The target is a DUF3891 domain-containing protein.

Target sequence: MIVNYTESGWQIITQRSHGLLAAQICAHWRKDRQPERWVETLIATAEHDDVYNEWQNTDLLNEAGGPVNFKQTGFKLEYGERLIDMAETKSAYIALLISRHIQFIHGEDLTAKTFISSLKKKEKNWLLVAGVKTQEVDRAYELVEFCDAFSLLICQGLVQPEGRKIEISKGPDGRAYEMRASGDDLIVEPWPYDVDSVVLSWESRTLSQLSFKSVELFKKAVIDANPVTHQLRLLKCP

Starting minibinder sequence: SEDEERIKELQELIEEKAKELVKQAKKLAKVLQRGAERGKYTFDEAMEIKDIKLDMKSSTEAMVFATEEIEEILQ

Predicted starting complex, target first:
Amino acid sequence: MIVNYTESGWQIITQRSHGLLAAQICAHWRKDRQPERWVETLIATAEHDDVYNEWQNTDLLNEAGGPVNFKQTGFKLEYGERLIDMAETKSAYIALLISRHIQFIHGEDLTAKTFISSLKKKEKNWLLVAGVKTQEVDRAYELVEFCDAFSLLICQGLVQPEGRKIEISKGPDGRAYEMRASGDDLIVEPWPYDVDSVVLSWESRTLSQLSFKSVELFKKAVIDANPVTHQLRLLKCP
Amino acid sequence: SEDEERIKELQELIEEKAKELVKQAKKLAKVLQRGAERGKYTFDEAMEIKDIKLDMKSSTEAMVFATEEIEEILQ
Repeated sequence: MIVNYTESGWQIITQRSHGLLAAQICAHWRKDRQPERWVETLIATAEHDDVYNEWQNTDLLNEAGGPVNFKQTGFKLEYGERLIDMAETKSAYIALLISRHIQFIHGEDLTAKTFISSLKKKEKNWLLVAGVKTQEVDRAYELVEFCDAFSLLICQGLVQPEGRKIEISKGPDGRAYEMRASGDDLIVEPWPYDVDSVVLSWESRTLSQLSFKSVELFKKAVIDANPVTHQLRLLKCP
Repeated sequence: SEDEERIKELQELIEEKAKELVKQAKKLAKVLQRGAERGKYTFDEAMEIKDIKLDMKSSTEAMVFATEEIEEILQ
């Protein structure tokens, strides 16, 4: 889950909600630069974190009884294995993209080394089954990674005052994509879409209670909280 | 007394959180200065700013809560 602290308490965005926001960023991508395997690329973007389910997970609270933010979680073999199993049941192409995601997130984590090695051994067969080359997968993953990064910035409200730029990622084609505030909207440079503006939406839940005695009490509070829909307009630089 | 011991615990908590807040503010100032010098922030710096702000908020709330409990005891 993505955790923000607000005047009203903990704002929670579920990991799968973040995935759907990443998919919205991906879905509007200009057609002349979309990967050929478009539907599967979009699905991989939407589902890259689908192993996380706050209704079912048990590792949601820290020692102080507060919610654990997604950056505070380390590599867990069980989650990595389940995520790959879920991807393989859809297609080898999606498994290739999810494998790239795991390597990107956990590539510097020594506890993930054996698992990442096993993913690299599977890659040759996944490429053969999918009928794709490594370069095609790498280019498609650049888009998945951009959409993931941009969604995380949006979910965390990481807009700087005074119109300061934030680098989202290198993005597809080696372009450094940046964002900055323009009133209630975001300007994105370079502009990645065929239309002049895009409206994104995502849900959050807010908890006024800051410390929980058990994961069960925390889950009940999140499930019972009324979701709020946010909207954000992306604009082409004037 | 029990009240005197509780007030001591709360005062120590306030001092601990105040020290943490100073450390967090110094970290925040460094990240903000790096971005100001370059004219932009990296993705990782934006995440670090958010994490530091979250920690500062937690420290501040703990101090306010402890202060309110002391006031309640002294009534």

All structures and binding effects here are computed predictions, and experiments might show otherwise.

Does K57V, in the binder's second helix, weaken predicted binding compared with the starting design?

Result: No, it greatly strengthens it. The starting design cannot be placed on the target with confidence, so Lys57 has no reliable contacts to compare. Val57 rests against the target's Tyr5 and Trp10, and these aromatic rings probably suit a compact hydrophobic group better than a long, charged one. This mutant becomes the reference, the best design so far, on which each new mutation is made and judged.

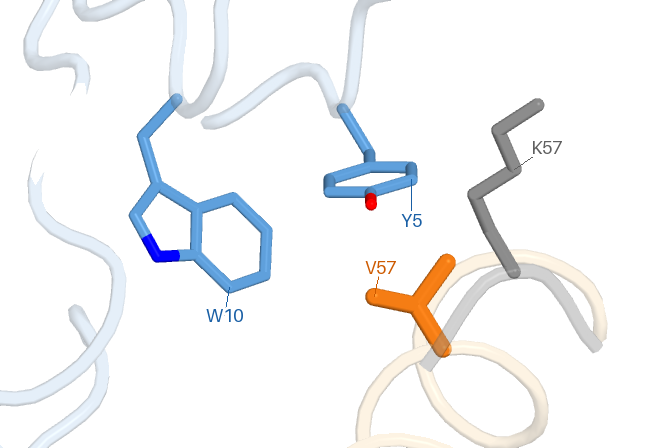
K57V with the target's Tyr5 and Trp10, showing the old side chain in gray, the new one in orange and target residues in blue. Here and below, any dashes link polar atoms that lie close in one sampled model; some don't hold up in repeat predictions, and the text doesn't count them.

True or false: G39D, in the binder's loop, would cost it some predicted binding.

Result: False; modelled binding is retained. Gly39 makes a backbone-to-backbone hydrogen bond with the target's Lys165, whereas Asp39 forms a salt bridge with the target's Arg164. The exchange appears roughly even, and the reference keeps Gly39.

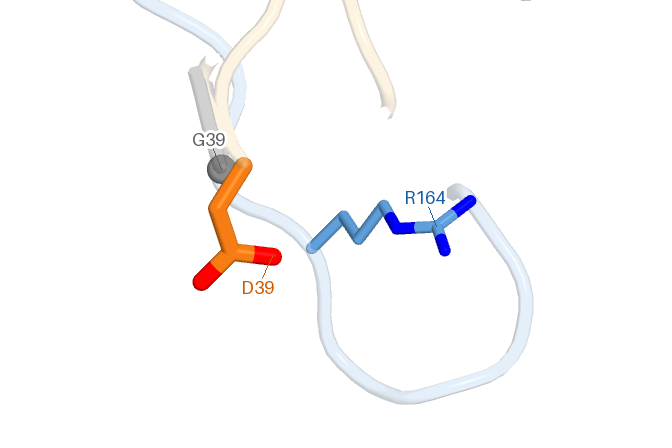
G39D with the target's Arg164.

Does G39E strengthen or weaken the modelled complex?

Result: It does neither. Glu39 makes the same backbone hydrogen bond to the target's Lys165 as glycine, and its acidic side chain adds no steady contact. The reference stands.

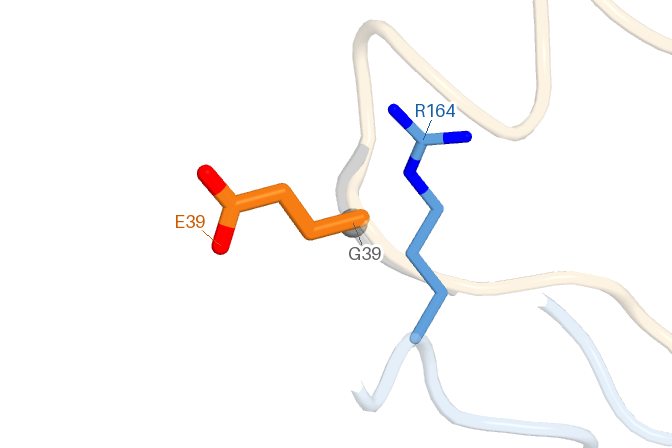
G39E with the target's Arg164.

Should K50H, in the second helix, go into the affinity-maturation round?

Result: Yes; it is predicted to boost binding. Like Lys50, His50 hydrogen-bonds to the target's Asn4 and the backbone of Val3, and lies against its Gln156 and Leu158. It also adds a hydrogen bond to Gln156. The histidine ring, which can both donate and accept hydrogen bonds, likely fits this cluster of polar groups better. K50H joins K57V in the reference.

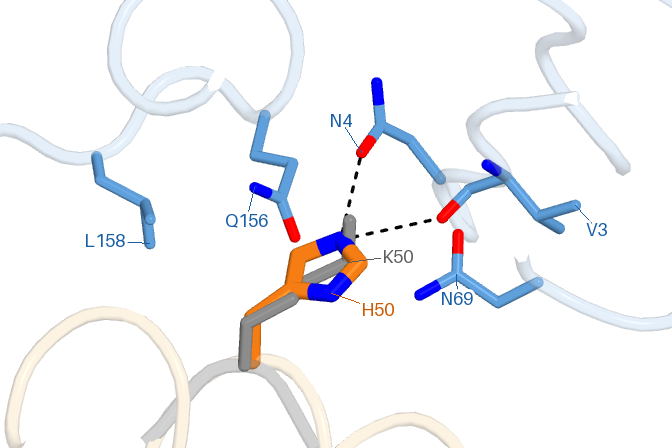
K50H among the target's Val3, Asn4, Asn69, Gln156 and Leu158.

Does M47Y, in the second helix, weaken predicted binding?

Result: Yes, severely. Met47 nestles among the target's Lys71, Leu152, Leu153 and Gln156. Tyr47 gives up Leu153 and reaches Phe70 and Leu158. The binder's His50 and Asp51 gain contacts, but its Gly39 and Phe43 lose their backbone hydrogen bonds to the target's Lys165 and Glu167, and Phe43 leaves the target's Ile168. The bulky ring may lever the binder away from that strand. Met47 stays.

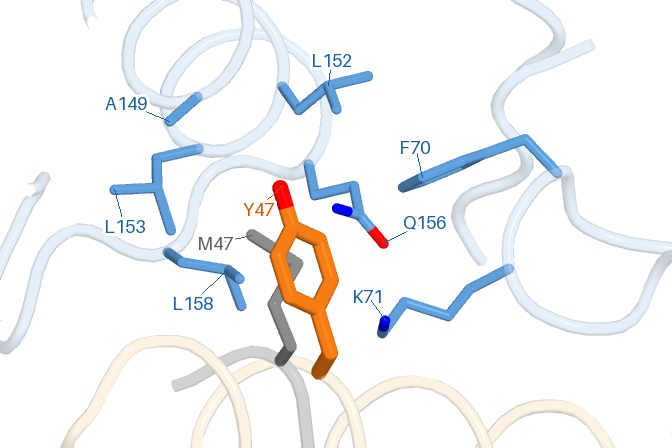
M47Y among the target's Phe70, Lys71, Leu152, Leu153, Gln156 and Leu158.

True or false: H50I would cost the binder some of its predicted binding.

Result: True, and the computed loss is large. Ile50 still touches the target's Gln156 and Leu158, but a hydrocarbon side chain cannot replace histidine's hydrogen bonds to Val3, Asn4 and Gln156. Packing alone seems insufficient here, and the reference keeps His50.

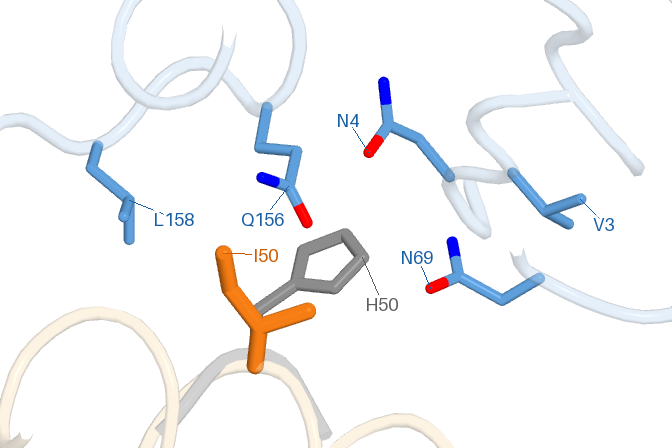
H50I among the target's Val3, Asn4, Asn69, Gln156 and Leu158.

Does M47D strengthen or weaken the modelled complex?

Result: It weakens it greatly. Asp47 forms a salt bridge with the target's Lys71 but loses methionine's contacts with Leu152, Leu153 and Gln156. The binder's Ala46 picks up the target's Leu158, while Gly39 loses its bond to the target's Lys165. A short, charged side chain probably fills this partly hydrophobic site too poorly for the salt bridge to compensate. The mutation is dropped.

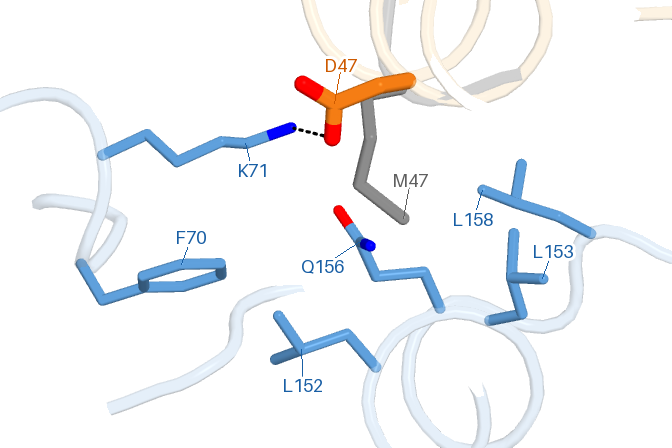
M47D among the target's Phe70, Lys71, Leu152, Leu153, Gln156 and Leu158.

Should E61L, in the second helix, go into the affinity-maturation round?

Result: Yes; computed binding improves. Glu61 only grazes the target's Leu210, whereas Leu61 packs against both Leu210 and Trp10. The binder's Val57, a helical turn away, also touches that tryptophan, so leucine plausibly extends the same hydrophobic patch. The reference is now K57V/K50H/E61L.

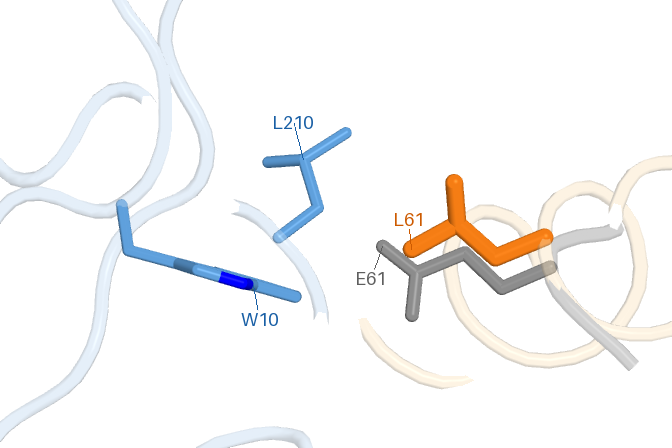
E61L with the target's Trp10 and Leu210.

Does L32E, in the first helix, weaken predicted binding?

Result: No, it looks unaffected. Leu32 just brushes the target's Gln160, and Glu32 has no lasting contact with the target, so there is apparently little to lose. The reference is unchanged.

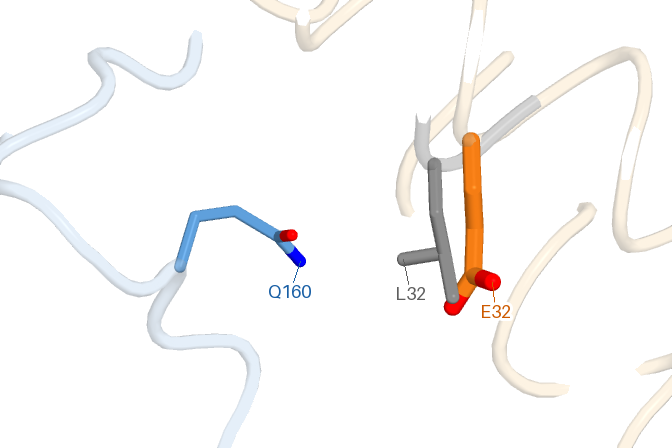
L32E with the target's Gln160.

True or false: the loop mutation G39Q would cost the binder some predicted binding.

Result: False; binding holds in the model. Gln39 preserves the backbone hydrogen bond to the target's Lys165. The binder's Ala36 and Met47 lose touch with the target's Arg164 and Gln156, respectively, at no evident cost. Gly39 stays.

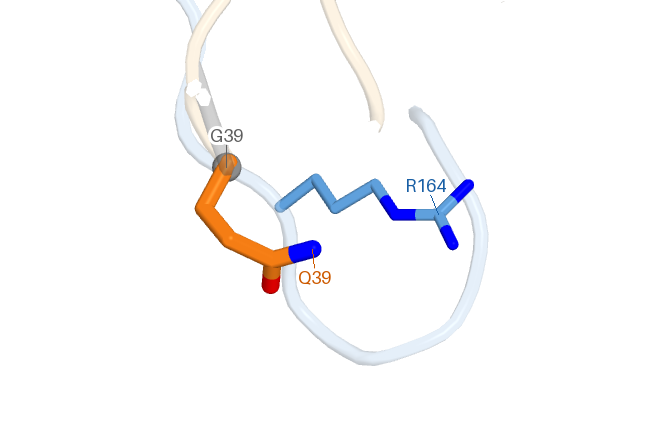
G39Q with the target's Arg164.

Does H50K, which restores the starting residue, strengthen or weaken the modelled complex?

Result: It weakens it. Lys50 keeps the hydrogen bonds to the target's Val3 and Asn4 and leans on Asn4 and Leu158, but no longer engages Gln156. The binder's Ala36 also leaves the target's Arg164. Retaining part of the polar network may explain why lysine costs less than isoleucine. His50 remains in the reference.

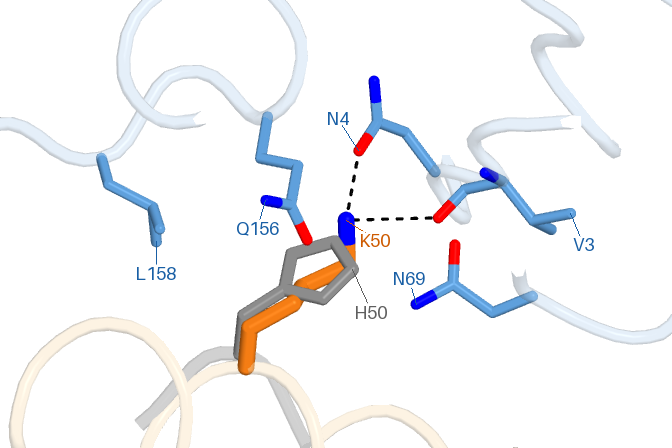
H50K among the target's Val3, Asn4, Asn69, Gln156 and Leu158.

Should K40G, in the loop, go into the affinity-maturation round?

Result: It is optional; predicted binding is about the same. Lys40 lies against the target's Lys165 and Glu178, forming a salt bridge with the latter, while Gly40 scarcely reaches Lys165. Salt bridges often contribute little where water competes for the charges, which may be the case here. The reference keeps Lys40.

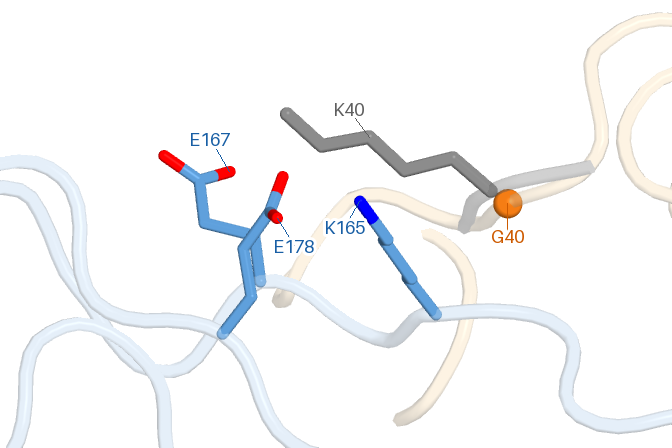
K40G with the target's Lys165, Glu167 and Glu178.

Does S59D, in the second helix, weaken predicted binding?

Result: No, it appears unchanged. Although this helix supplies much of the interface, neither Ser59 nor Asp59 makes a steady contact with the target. The mutation is not carried forward.

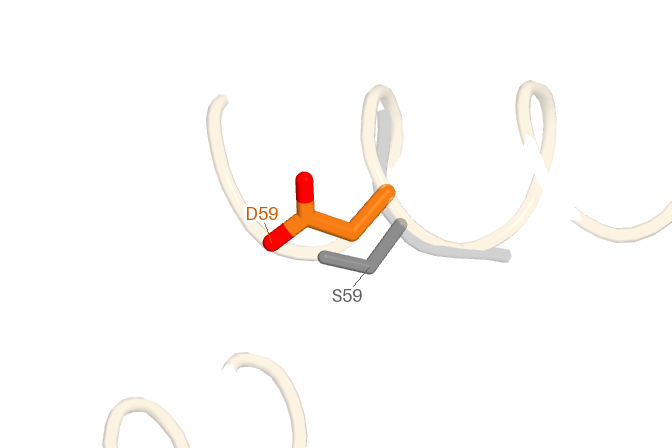
S59D, with no target residue near enough to be drawn.

True or false: K40W would cost the binder some of its predicted binding.

Result: False; the mutant is expected to bind about as well. Trp40 keeps the contact with the target's Lys165 and gives up the salt bridge to Glu178. That bridge again looks dispensable, and the large ring brings no evident benefit. The reference stands.

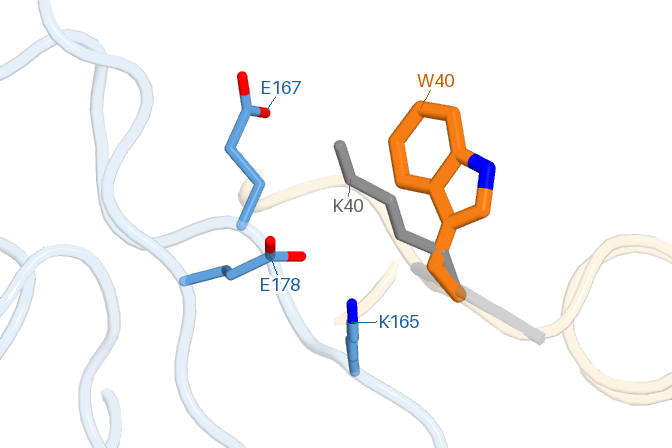
K40W with the target's Lys165, Glu167 and Glu178.

Does F43N, early in the second helix, strengthen or weaken the modelled complex?

Result: It weakens it. Phe43 sits against the target's Ala149, Leu153 and Ile168, with a backbone hydrogen bond to Glu167. Asn43 keeps that bond and the Ile168 contact, and adds a hydrogen bond to the Ile168 backbone, but loses Ala149 and Leu153. The binder's Ala36, Gly39 and Lys40 also lose contacts with the target's Arg164, Lys165 and Glu178, respectively. A small amide probably cannot cover the hydrophobic surface that the ring spans. Phe43 stays.

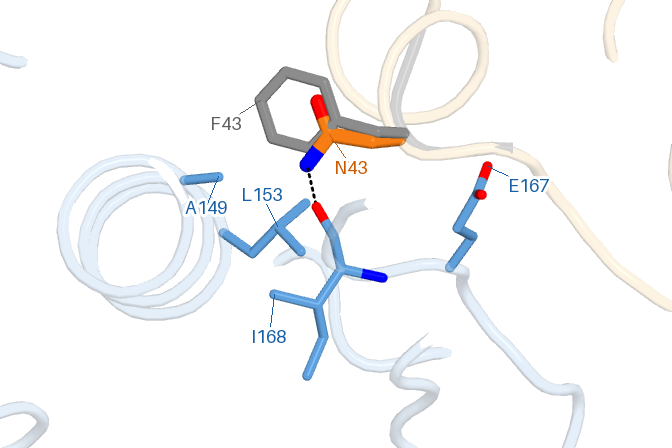
F43N with the target's Ala149, Leu153, Glu167 and Ile168.

Should M47Q go into the affinity-maturation round?

Result: It is optional; computed binding seems unaffected. In the current reference, Met47 touches the target's Phe70, Lys71 and Gln156. Gln47 trades that packing for a hydrogen bond to Gln156, while the binder's His50 loses its own bond to that residue. Glutamine is neutral, flexible and close to methionine in size, which may be why it is tolerated where tyrosine and aspartate are not. The reference keeps Met47.

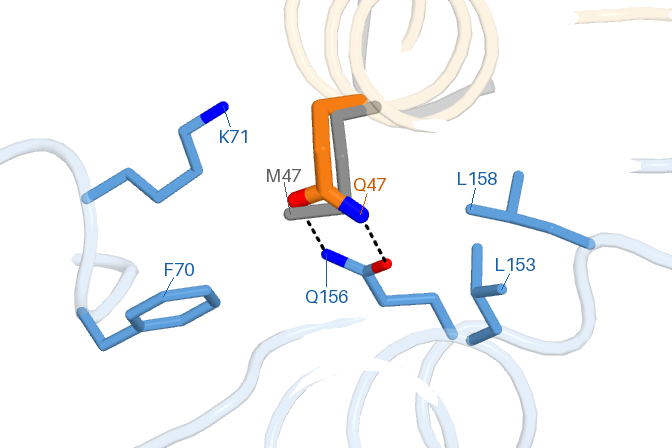
M47Q among the target's Phe70, Lys71, Leu153, Gln156 and Leu158.

Does F43M weaken predicted binding?

Result: Yes, greatly. Met43 retains the contacts with the target's Ala149 and Leu153 and the backbone bond to Glu167, but loses Ile168. The binder's Ala36, Gly39 and Lys40 shed the same contacts as in F43N, while its Asp55 gains a hydrogen bond to the target's Gln72. Hydrophobicity alone seems insufficient. Reaching Ile168 may matter, though the contacts do not fully explain why methionine fares worse than asparagine. Phe43 is retained.

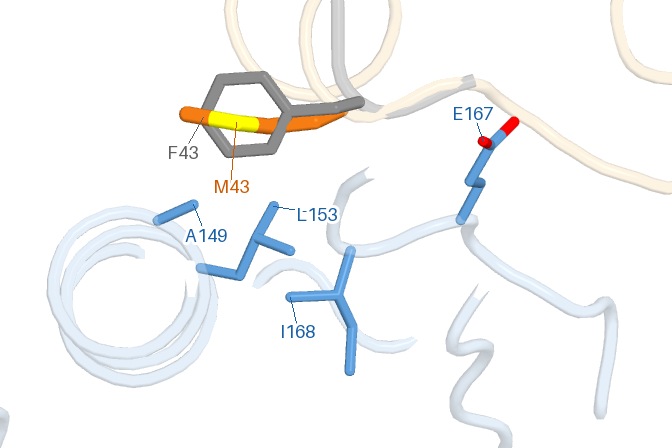
F43M with the target's Ala149, Leu153, Glu167 and Ile168.

True or false: K40T would cost the binder some predicted binding.

Result: False; modelled binding is preserved. Thr40 loses the salt bridge to the target's Glu178, but still touches Lys165 and hydrogen-bonds to its backbone. The binder's Ala46 gains contact with the target's Ile166, while Ala36 loses the target's Arg164. These changes seem to balance or matter little, and the reference is unchanged.

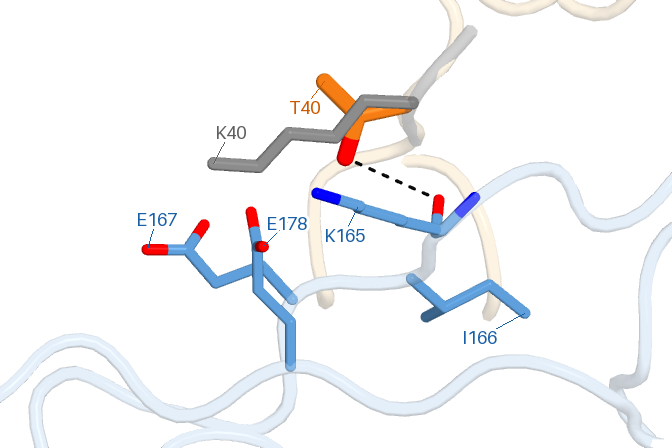
K40T with the target's Lys165, Ile166, Glu167 and Glu178.

The best design in the series is K57V/K50H/E61L, which has a confidently modelled interface and is predicted to bind far better than the starting design.

Final sequence: SEDEERIKELQELIEEKAKELVKQAKKLAKVLQRGAERGKYTFDEAMEIHDIKLDMVSSTLAMVFATEEIEEILQ

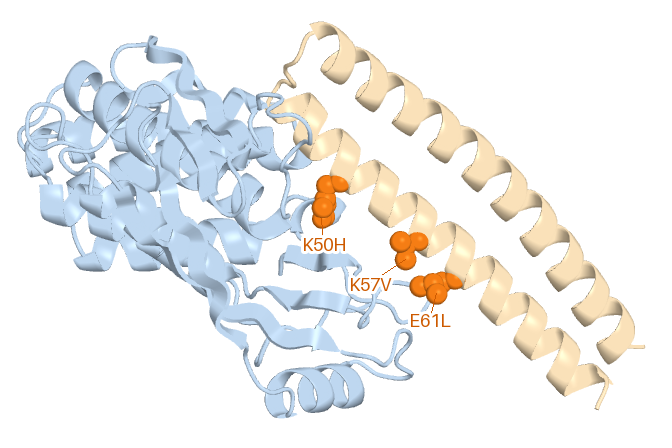
The whole final complex, with the target in pale blue, the binder in pale orange and the side chains changed by K57V/K50H/E61L as orange spheres.

For this target, the predictions favor an interface carried mainly by the binder's second helix. Positions 57 and 61 do better with hydrophobic side chains than with the charged ones they replace: valine against the target's Tyr5 and Trp10, and leucine against its Trp10 and Leu210. Position 50 favors histidine, which hydrogen-bonds to the target's Val3, Asn4 and Gln156. Position 43 favors phenylalanine, spanning the target's Ala149, Leu153 and Ile168, and position 47 suits a neutral, flexible side chain such as methionine or glutamine.

The binder's loop meets the target's Lys165 and Glu167 through backbone hydrogen bonds, and its positions 39 and 40 tolerate every replacement tried without gain, as do helix positions 32 and 59. The binder's Ala36, Tyr41, Asp51, Leu54 and Phe65 also touch the target, but their preferences are untested. The predictions argue against a bulky ring or short acid at 47, against giving up histidine's hydrogen bonds at 50, and against trading the ring at 43 for a smaller side chain, whether polar or hydrophobic.